# Mutating a minibinder against a Pedobacter ECF sigma factor

An arginine juts from the rim of a hydrophobic patch on the target, a Pedobacter RNA polymerase sigma-70 factor of the ECF subfamily. The starting minibinder, 65 residues in three helices, lay across this largely helical site. All structures and binding changes described here came from computer prediction, and none was measured in the laboratory.

Target sequence: MKSDKHKSSDLELLLSLKKGNKTAYAEIYERYWSLLLQHAIGMLQDEDIAQDVVQDIFQMLWEKHPVLNIHTSLSSFLYTAVRYRILDQFKRSKIEDRFLSTLLTEMECAVTSTDDAIAEKEFARKMEYGLSKLPPKMRRVFELSRIHEYSYREISEEMNLSDNTVKRQISNALKIMRESVKKGYLFFCY

Starting binder: SSLKTYIIYKILAVIIIVDGMPNPKKKEFRRQARELIKEARKAKTREEIKEIVKKFKELYKKFRQ

Predicted complex (target, then binder):
Amino acid sequence: MKSDKHKSSDLELLLSLKKGNKTAYAEIYERYWSLLLQHAIGMLQDEDIAQDVVQDIFQMLWEKHPVLNIHTSLSSFLYTAVRYRILDQFKRSKIEDRFLSTLLTEMECAVTSTDDAIAEKEFARKMEYGLSKLPPKMRRVFELSRIHEYSYREISEEMNLSDNTVKRQISNALKIMRESVKKGYLFFCY
Amino acid sequence: SSLKTYIIYKILAVIIIVDGMPNPKKKEFRRQARELIKEARKAKTREEIKEIVKKFKELYKKFRQ
């Protein structure tokens, strides 16, 4: 027999979430995950990044639930949060374009220069240090995917992991490595 | 040696950053960039590395169009 509590309002769910109720969090997730994901895919046209955006919103919701002050509907809050995260993604991409252009210029300069071996070794060391920061399994998944041309299925079979686990490991590895690359570049340049 | 390693790690750094960008062409970009890493590992002369860098710059330009 089903409980009479088969559906709570968004406000009731939010109040329960503020008290640490995991069932309220799960119900919000079930109610909104697919809707937010389809919205994010429509804006980004990149399903992997859209999944990361929506996952980040739910992680934020859980981490900040004790101090959240939602003055609009829960629906409006979630869609607004997704939209701002997507706009931040595009703003970051513009900054990263400039950074990438600098990397390409530096590569060209390095092949025409005769004497920069110290700077070249320092960049390689910083990349290796970033790789060493990855947990061993995550590092292996990242290396198979980004260095050795393995598909997600091939990695799943090699490492006996589910496809979802492989995707999550790669997403987490990329977040860590992107910060390492940016820090390594800034220190290298200055 | 040192130049080869430097170029390989720079290409990898670009791949890492590009993977975080919303772009429908990034999967094909990554595939072709990894082919250039393979070429770089086999390269024995500075001129071979220079040609790889030229190819990578053209690949990136097409990716961003």

Each round mutated the working design, the best so far, and was ranked against it. Mutated residues belong to the binder, and the partners they touch belong to the target.

## p.Tyr6Ser/p.Arg34Gln

In helix 1, Tyr6 rested on Ala110, Glu120 and Phe123; in helix 2, Arg34 touched Glu149 and hydrogen-bonded to the Ser145 backbone. The pair ranked better and was carried forward. Ser6 hydrogen-bonded to Glu120, which also became the salt-bridge partner of binder Lys10, while Gln34 preserved the arginine's contacts. Removing the ring may have let helix 1 settle, although neither mutation was tested alone.

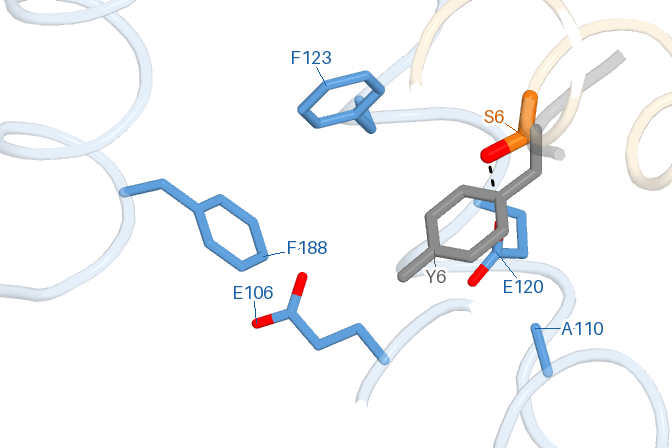
Close-up of p.Tyr6Ser (old side chain gray, new orange) with target Glu106, Ala110, Glu120 and Phe123 among the residues in blue. Dashes in these pictures mark polar contacts in a single prediction; a bond that most other predictions lack is treated as absent in the text.

## p.Ser2Pro/p.Asp19Glu/p.Glu35Arg/p.Ile49Leu

Ser2 touched Lys121, and Asp19 lay against Leu174 while pairing with Arg146, the rim arginine. Glu35 had no steady partner, and Ile49, in helix 3, grazed Val111. This variant ranked better and became the working design. Arg35 added a backbone hydrogen bond to Glu149, while the other replacements kept their partners. Removing an acid near Glu149 may have eased repulsion.

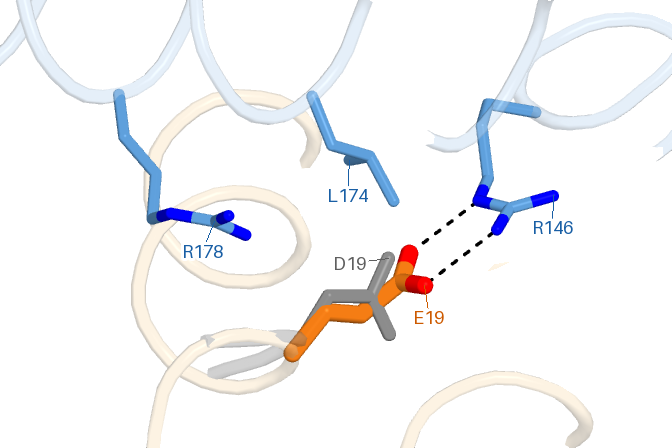
p.Asp19Glu beside target Arg146, Leu174 and Arg178.

## p.Tyr9Asn/p.Ile17Val/p.Arg30Gln/p.Gln34Leu

Tyr9 spanned Phe123, Ala124, Met127 and Leu131 and hydrogen-bonded to Glu128. Ile17 nestled among residues including Phe99, Leu100 and Val181, Arg30 leaned on Arg146, and Gln34 bonded to the Ser145 and Arg146 backbone. Together the mutations ranked worse. Asn9 reached only Phe123, Val17 lost Val181, Gln30 had no stable contact, and Leu34 could not supply the hydrogen bonds. Any of these losses could have contributed.

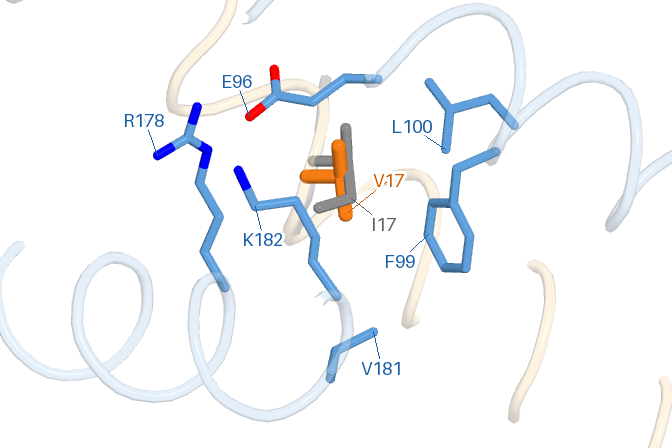
p.Ile17Val among target Glu96, Phe99, Leu100, Arg178, Val181 and Lys182.

## p.Ser6Asn/p.Leu12Tyr/p.Gly20Glu/p.Arg46Met

Ser6 bonded to Glu120, Leu12 sat against Met127, Phe142 and Ile147, and Gly20 brushed Ile49, Gln89 and Arg178. From helix 3, Arg46 hydrogen-bonded to the backbone of Ala110, Val111 and Ser113. The combination ranked far worse. Asn6 still bonded to Glu120, and Glu20 formed salt bridges with Arg178 and Lys182, though close to the like-charged Glu96. Tyr12 retained only Ile147 and Met46 lost the backbone bonds, which plausibly outweighed the new charge pairs.

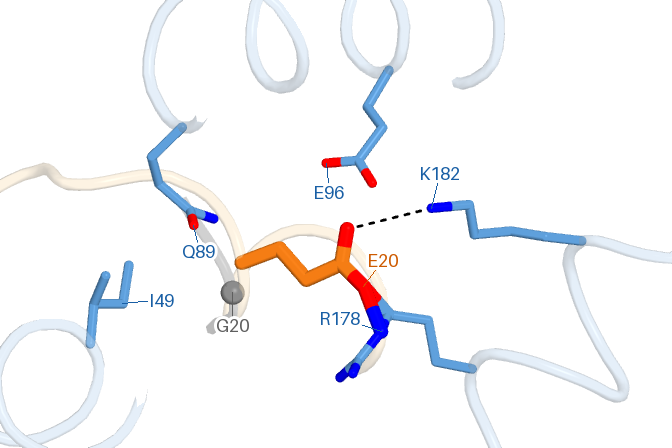
p.Gly20Glu with target Ile49, Gln89, Glu96, Arg178 and Lys182.

## p.Glu19Gln/p.Lys38Leu

Glu19 formed the salt bridge with Arg146, and Lys38, in helix 2, scarcely reached Glu149. The ranking was essentially unchanged, so the working design stood. Gln19 gave up the bridge but stayed on Leu174, and Leu38 settled against Glu149. Either the bridge mattered little or the new packing offset its loss.

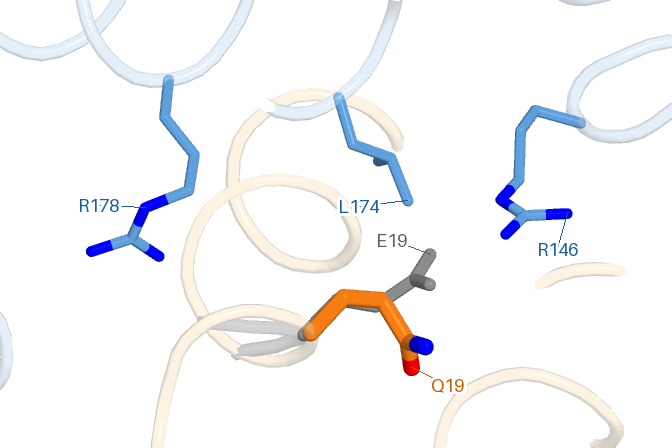
p.Glu19Gln near target Arg146, Leu174 and Arg178.

## p.Leu12His/p.Tyr60His

Leu12 occupied the patch formed by Met127, Phe142 and Ile147, while Tyr60, in helix 3, covered Leu100 and Leu104 and hydrogen-bonded to Asp97. The double histidine variant ranked worse. His12 held only Ile147, and His60 only Leu104. A polar imidazole was probably a poor match for one or both of these greasy surfaces.

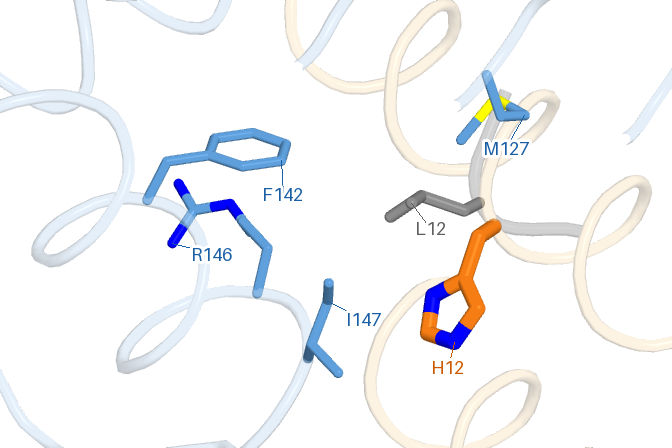
p.Leu12His with target Met127, Phe142, Arg146 and Ile147.

## p.Ser6Phe/p.Tyr60Phe

The hydroxyls of Ser6 and Tyr60 lay by Glu120 and Asp97, respectively, and each residue hydrogen-bonded to its acid. With phenylalanine at both positions, the design ranked worse. Phe60 kept its leucine contacts and Phe6 regained those of the original tyrosine, but both hydrogen bonds vanished, and binder Lys10 switched from Glu120 back to Glu106. Ring packing apparently did not compensate for the polar contacts.

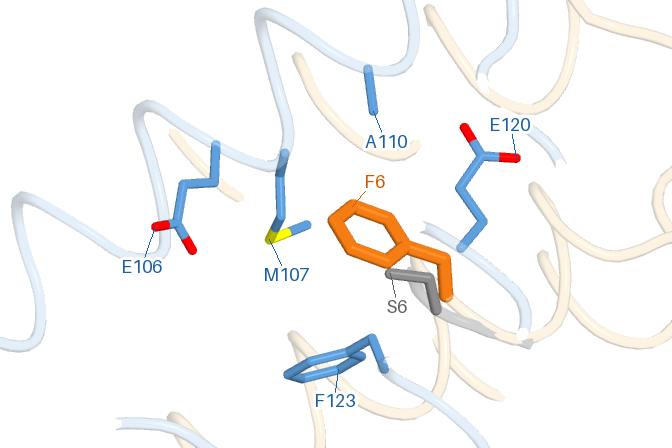
p.Ser6Phe beside target Glu106, Met107, Ala110, Glu120 and Phe123.

## p.Arg46Lys

Arg46 touched Val111 and bonded to the backbone where a target helix gives way to a loop. Lysine ranked about the same and was not adopted. It kept the Val111 contact and the bond to Ser113, suggesting that a positively charged donor sufficed without arginine's full network.

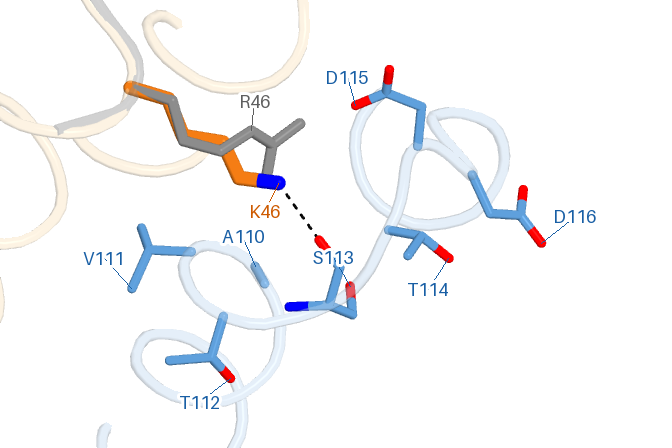
p.Arg46Lys along target residues Ala110 to Asp116.

## p.Lys38Arg

Lys38 made only glancing contact with Glu149, in a target loop. This single mutation ranked better and entered the working design. Arg38 both lay against Glu149 and formed a salt bridge with it, probably because its longer side chain and broad guanidinium group reached the carboxylate more readily.

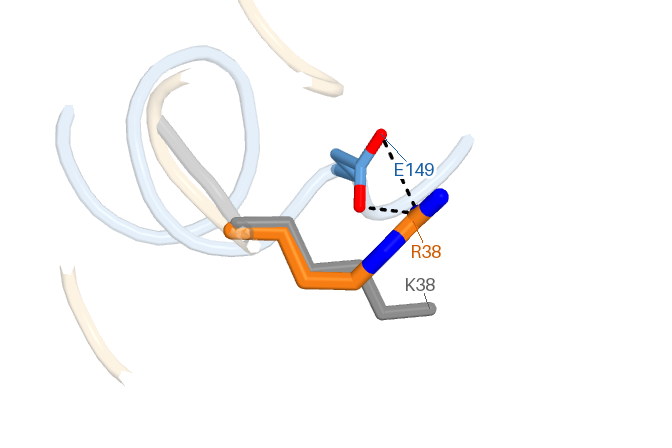
p.Lys38Arg next to target Glu149.

## p.Arg41Lys/p.Arg64Lys

Arg41, in helix 2, hydrogen-bonded to His148, and Arg64, in helix 3, paired with Asp97. The ranking barely moved, and neither mutation was kept. The lysines maintained both interactions, and Lys41 added a bond to the Ile147 backbone, so either basic side chain seemed adequate here.

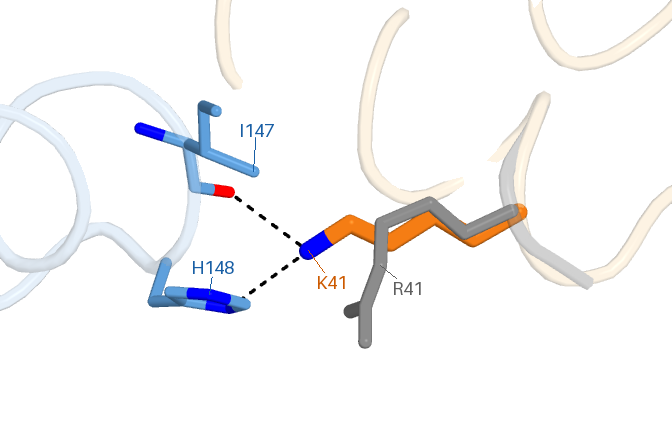
p.Arg41Lys with target Ile147 and His148.

## p.Phe56Val/p.Arg64Lys

In helix 3, Phe56 rested on Leu104 and Met107, and Arg64 bridged to Asp97. The variant ranked level with the working design, which was retained. Val56 lost Met107, while Lys64 kept the bridge. The ring may have been dispensable because binder Ile7, Ile11 and Val53 also covered Met107.

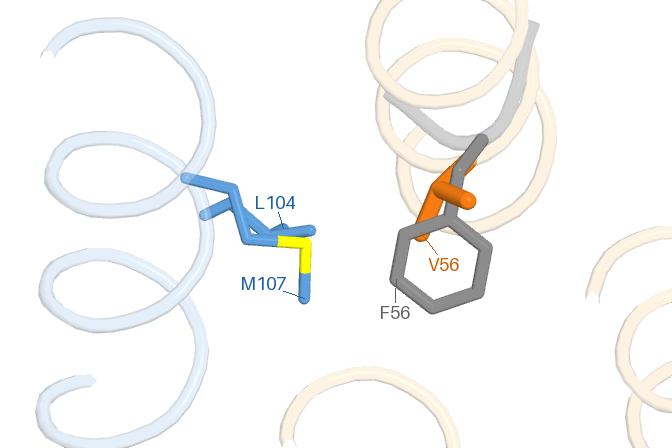
p.Phe56Val facing target Leu104 and Met107.

## p.Met21Pro/p.Arg30Met

Met21, in the loop after helix 1, touched Glu96, and Arg30 lay against Arg146 despite their shared charge. These mutations ranked worse. Neither new residue found a steady partner, and binder Pro22 lost its contacts with target Leu44, Ile49 and Phe90. Consecutive prolines may have reshaped the loop, though the loss of Arg30 could also have mattered.

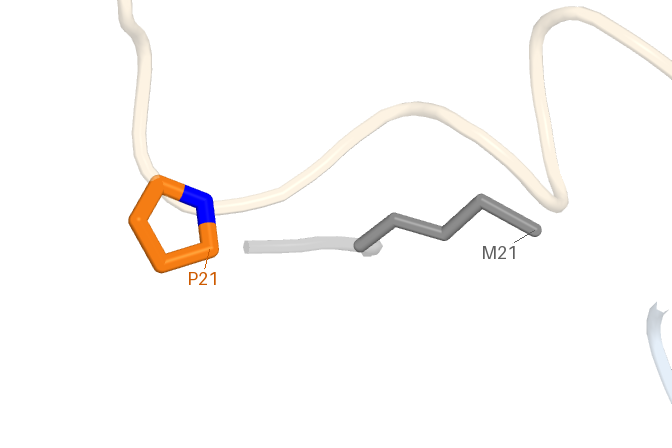
p.Met21Pro, with the old binder laid onto the new pose and no target residue close enough to be drawn.

## p.Ser6Ala/p.Glu19Asp/p.Ile52Val/p.Arg64Lys

Ser6 bonded to Glu120, Glu19 paired with Arg146 and Arg64 with Asp97, while Ile52, in helix 3, had no regular target contact. The set ranked worse. Both salt bridges survived and Val52 stayed off the target, but Ala6 lost the hydrogen bond. That was the most visible explanation, although a shorter reach at position 19 or altered binder packing at 52 could not be excluded.

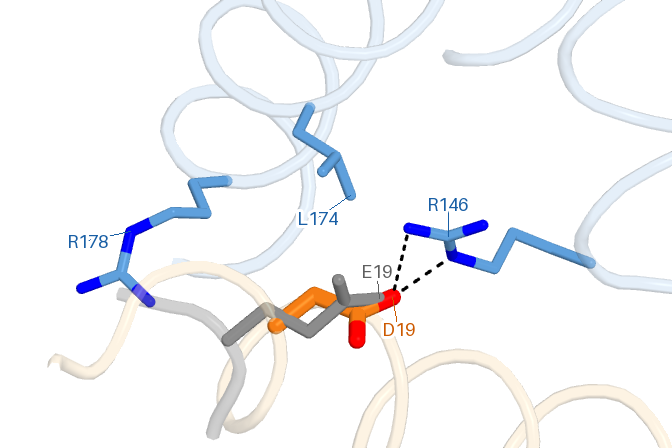
p.Glu19Asp with target Arg146, Leu174 and Arg178.

## p.Lys10Asn/p.Arg41Ala

Lys10 stretched over Leu103, Met107 and Phe123 and paired with Glu120, while Arg41 bonded to His148. The result ranked far worse. Asn10 lost Leu103 and the salt bridge, Ala41 lost its partner, and the bond from binder Ser6 to Glu120 also disappeared. Lysine's long hydrocarbon stem and charged tip probably suited this mixed surface, but its contribution was not separated from that of Arg41.

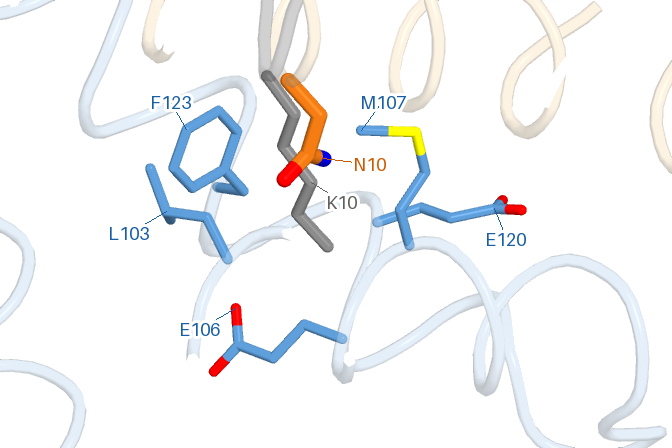
p.Lys10Asn among target Leu103, Glu106, Met107, Glu120 and Phe123.

## p.Ile11Trp/p.Arg46Met

Ile11 touched Met107, and Arg46 bonded to the backbone of Ala110, Val111 and Ser113. This pair ranked far worse. Trp11 still met Met107, but Met46 merely skimmed Val111, and binder Leu3, Ile7 and Phe56 each lost a contact. Both Met46 variants thus fared badly where lysine had been tolerated, pointing to a need for a hydrogen-bond donor, though the bulky tryptophan may also have crowded its neighbors.

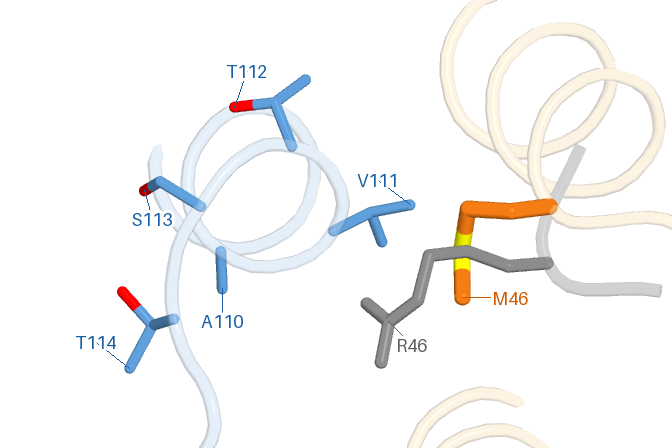
p.Arg46Met along target residues Ala110 to Thr114.

## p.Arg30Tyr/p.Arg41Lys

Arg30 leaned on Arg146, and Arg41 bonded to His148. The variant ranked worse. Tyr30 made no lasting contact, and Lys41 traded His148 for the Ile147 backbone. Lys41 had been tolerated earlier, so position 30 was the likelier cause. Arginines can stack despite their charge, which might explain why every variant lacking Arg30 ranked worse, although none changed it alone.

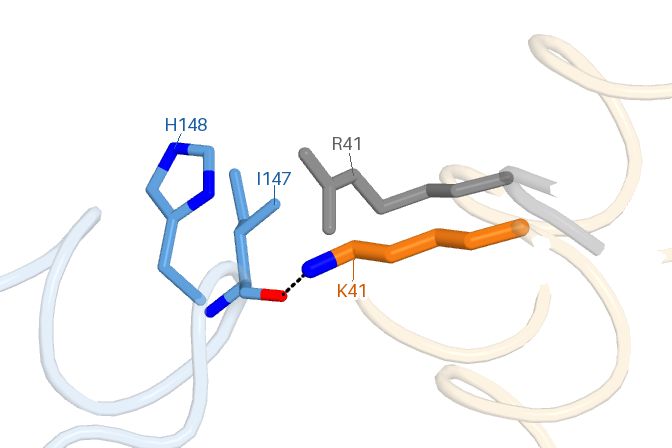
p.Arg41Lys beside target Ile147 and His148.

## The final design

The best design overall emerged from the p.Lys38Arg round and carried p.Ser2Pro/p.Tyr6Ser/p.Asp19Glu/p.Gln34 in place of Arg34, together with p.Glu35Arg/p.Lys38Arg/p.Ile49Leu. It ranked far better than the start, with a confidently predicted interface.

Final binder: SPLKTSIIYKILAVIIIVEGMPNPKKKEFRRQAQRLIREARKAKTREELKEIVKKFKELYKKFRQ

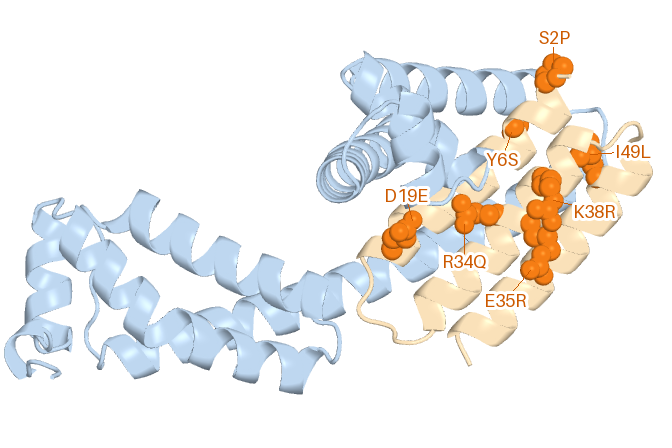
The whole final complex, with the target pale blue, the binder pale orange and the side chains that differ from the start as orange spheres.

## What the target wanted

The predictions favored a first helix that covered the target's hydrophobic surface with binder Tyr9, Leu12, Ile16 and Ile17, followed by a loop placing Pro22 on target Leu44, Ile49 and Phe90. Near target Glu120, they favored a small hydroxyl at binder position 6 and a long, basic side chain at 10.

On helix 2, the preferred binder residues were Arg30 against Arg146, Gln34 for backbone bonding, a basic residue at 41 and Arg38 for Glu149, the only improvement isolated by a single mutation. Helix 3 did best with arginine or lysine at 46 and 64, and with tyrosine at 60 to serve both the target's leucines and Asp97. Positions 19 and 56 appeared more forgiving.

The changes to avoid, all inferred from combined mutations, were polar rings at 12, shorter side chains at 9, 10 and 17, tryptophan at 11, proline at 21, replacement of Arg30, and removal of the hydrogen-bond donors at 6, 46 and 60.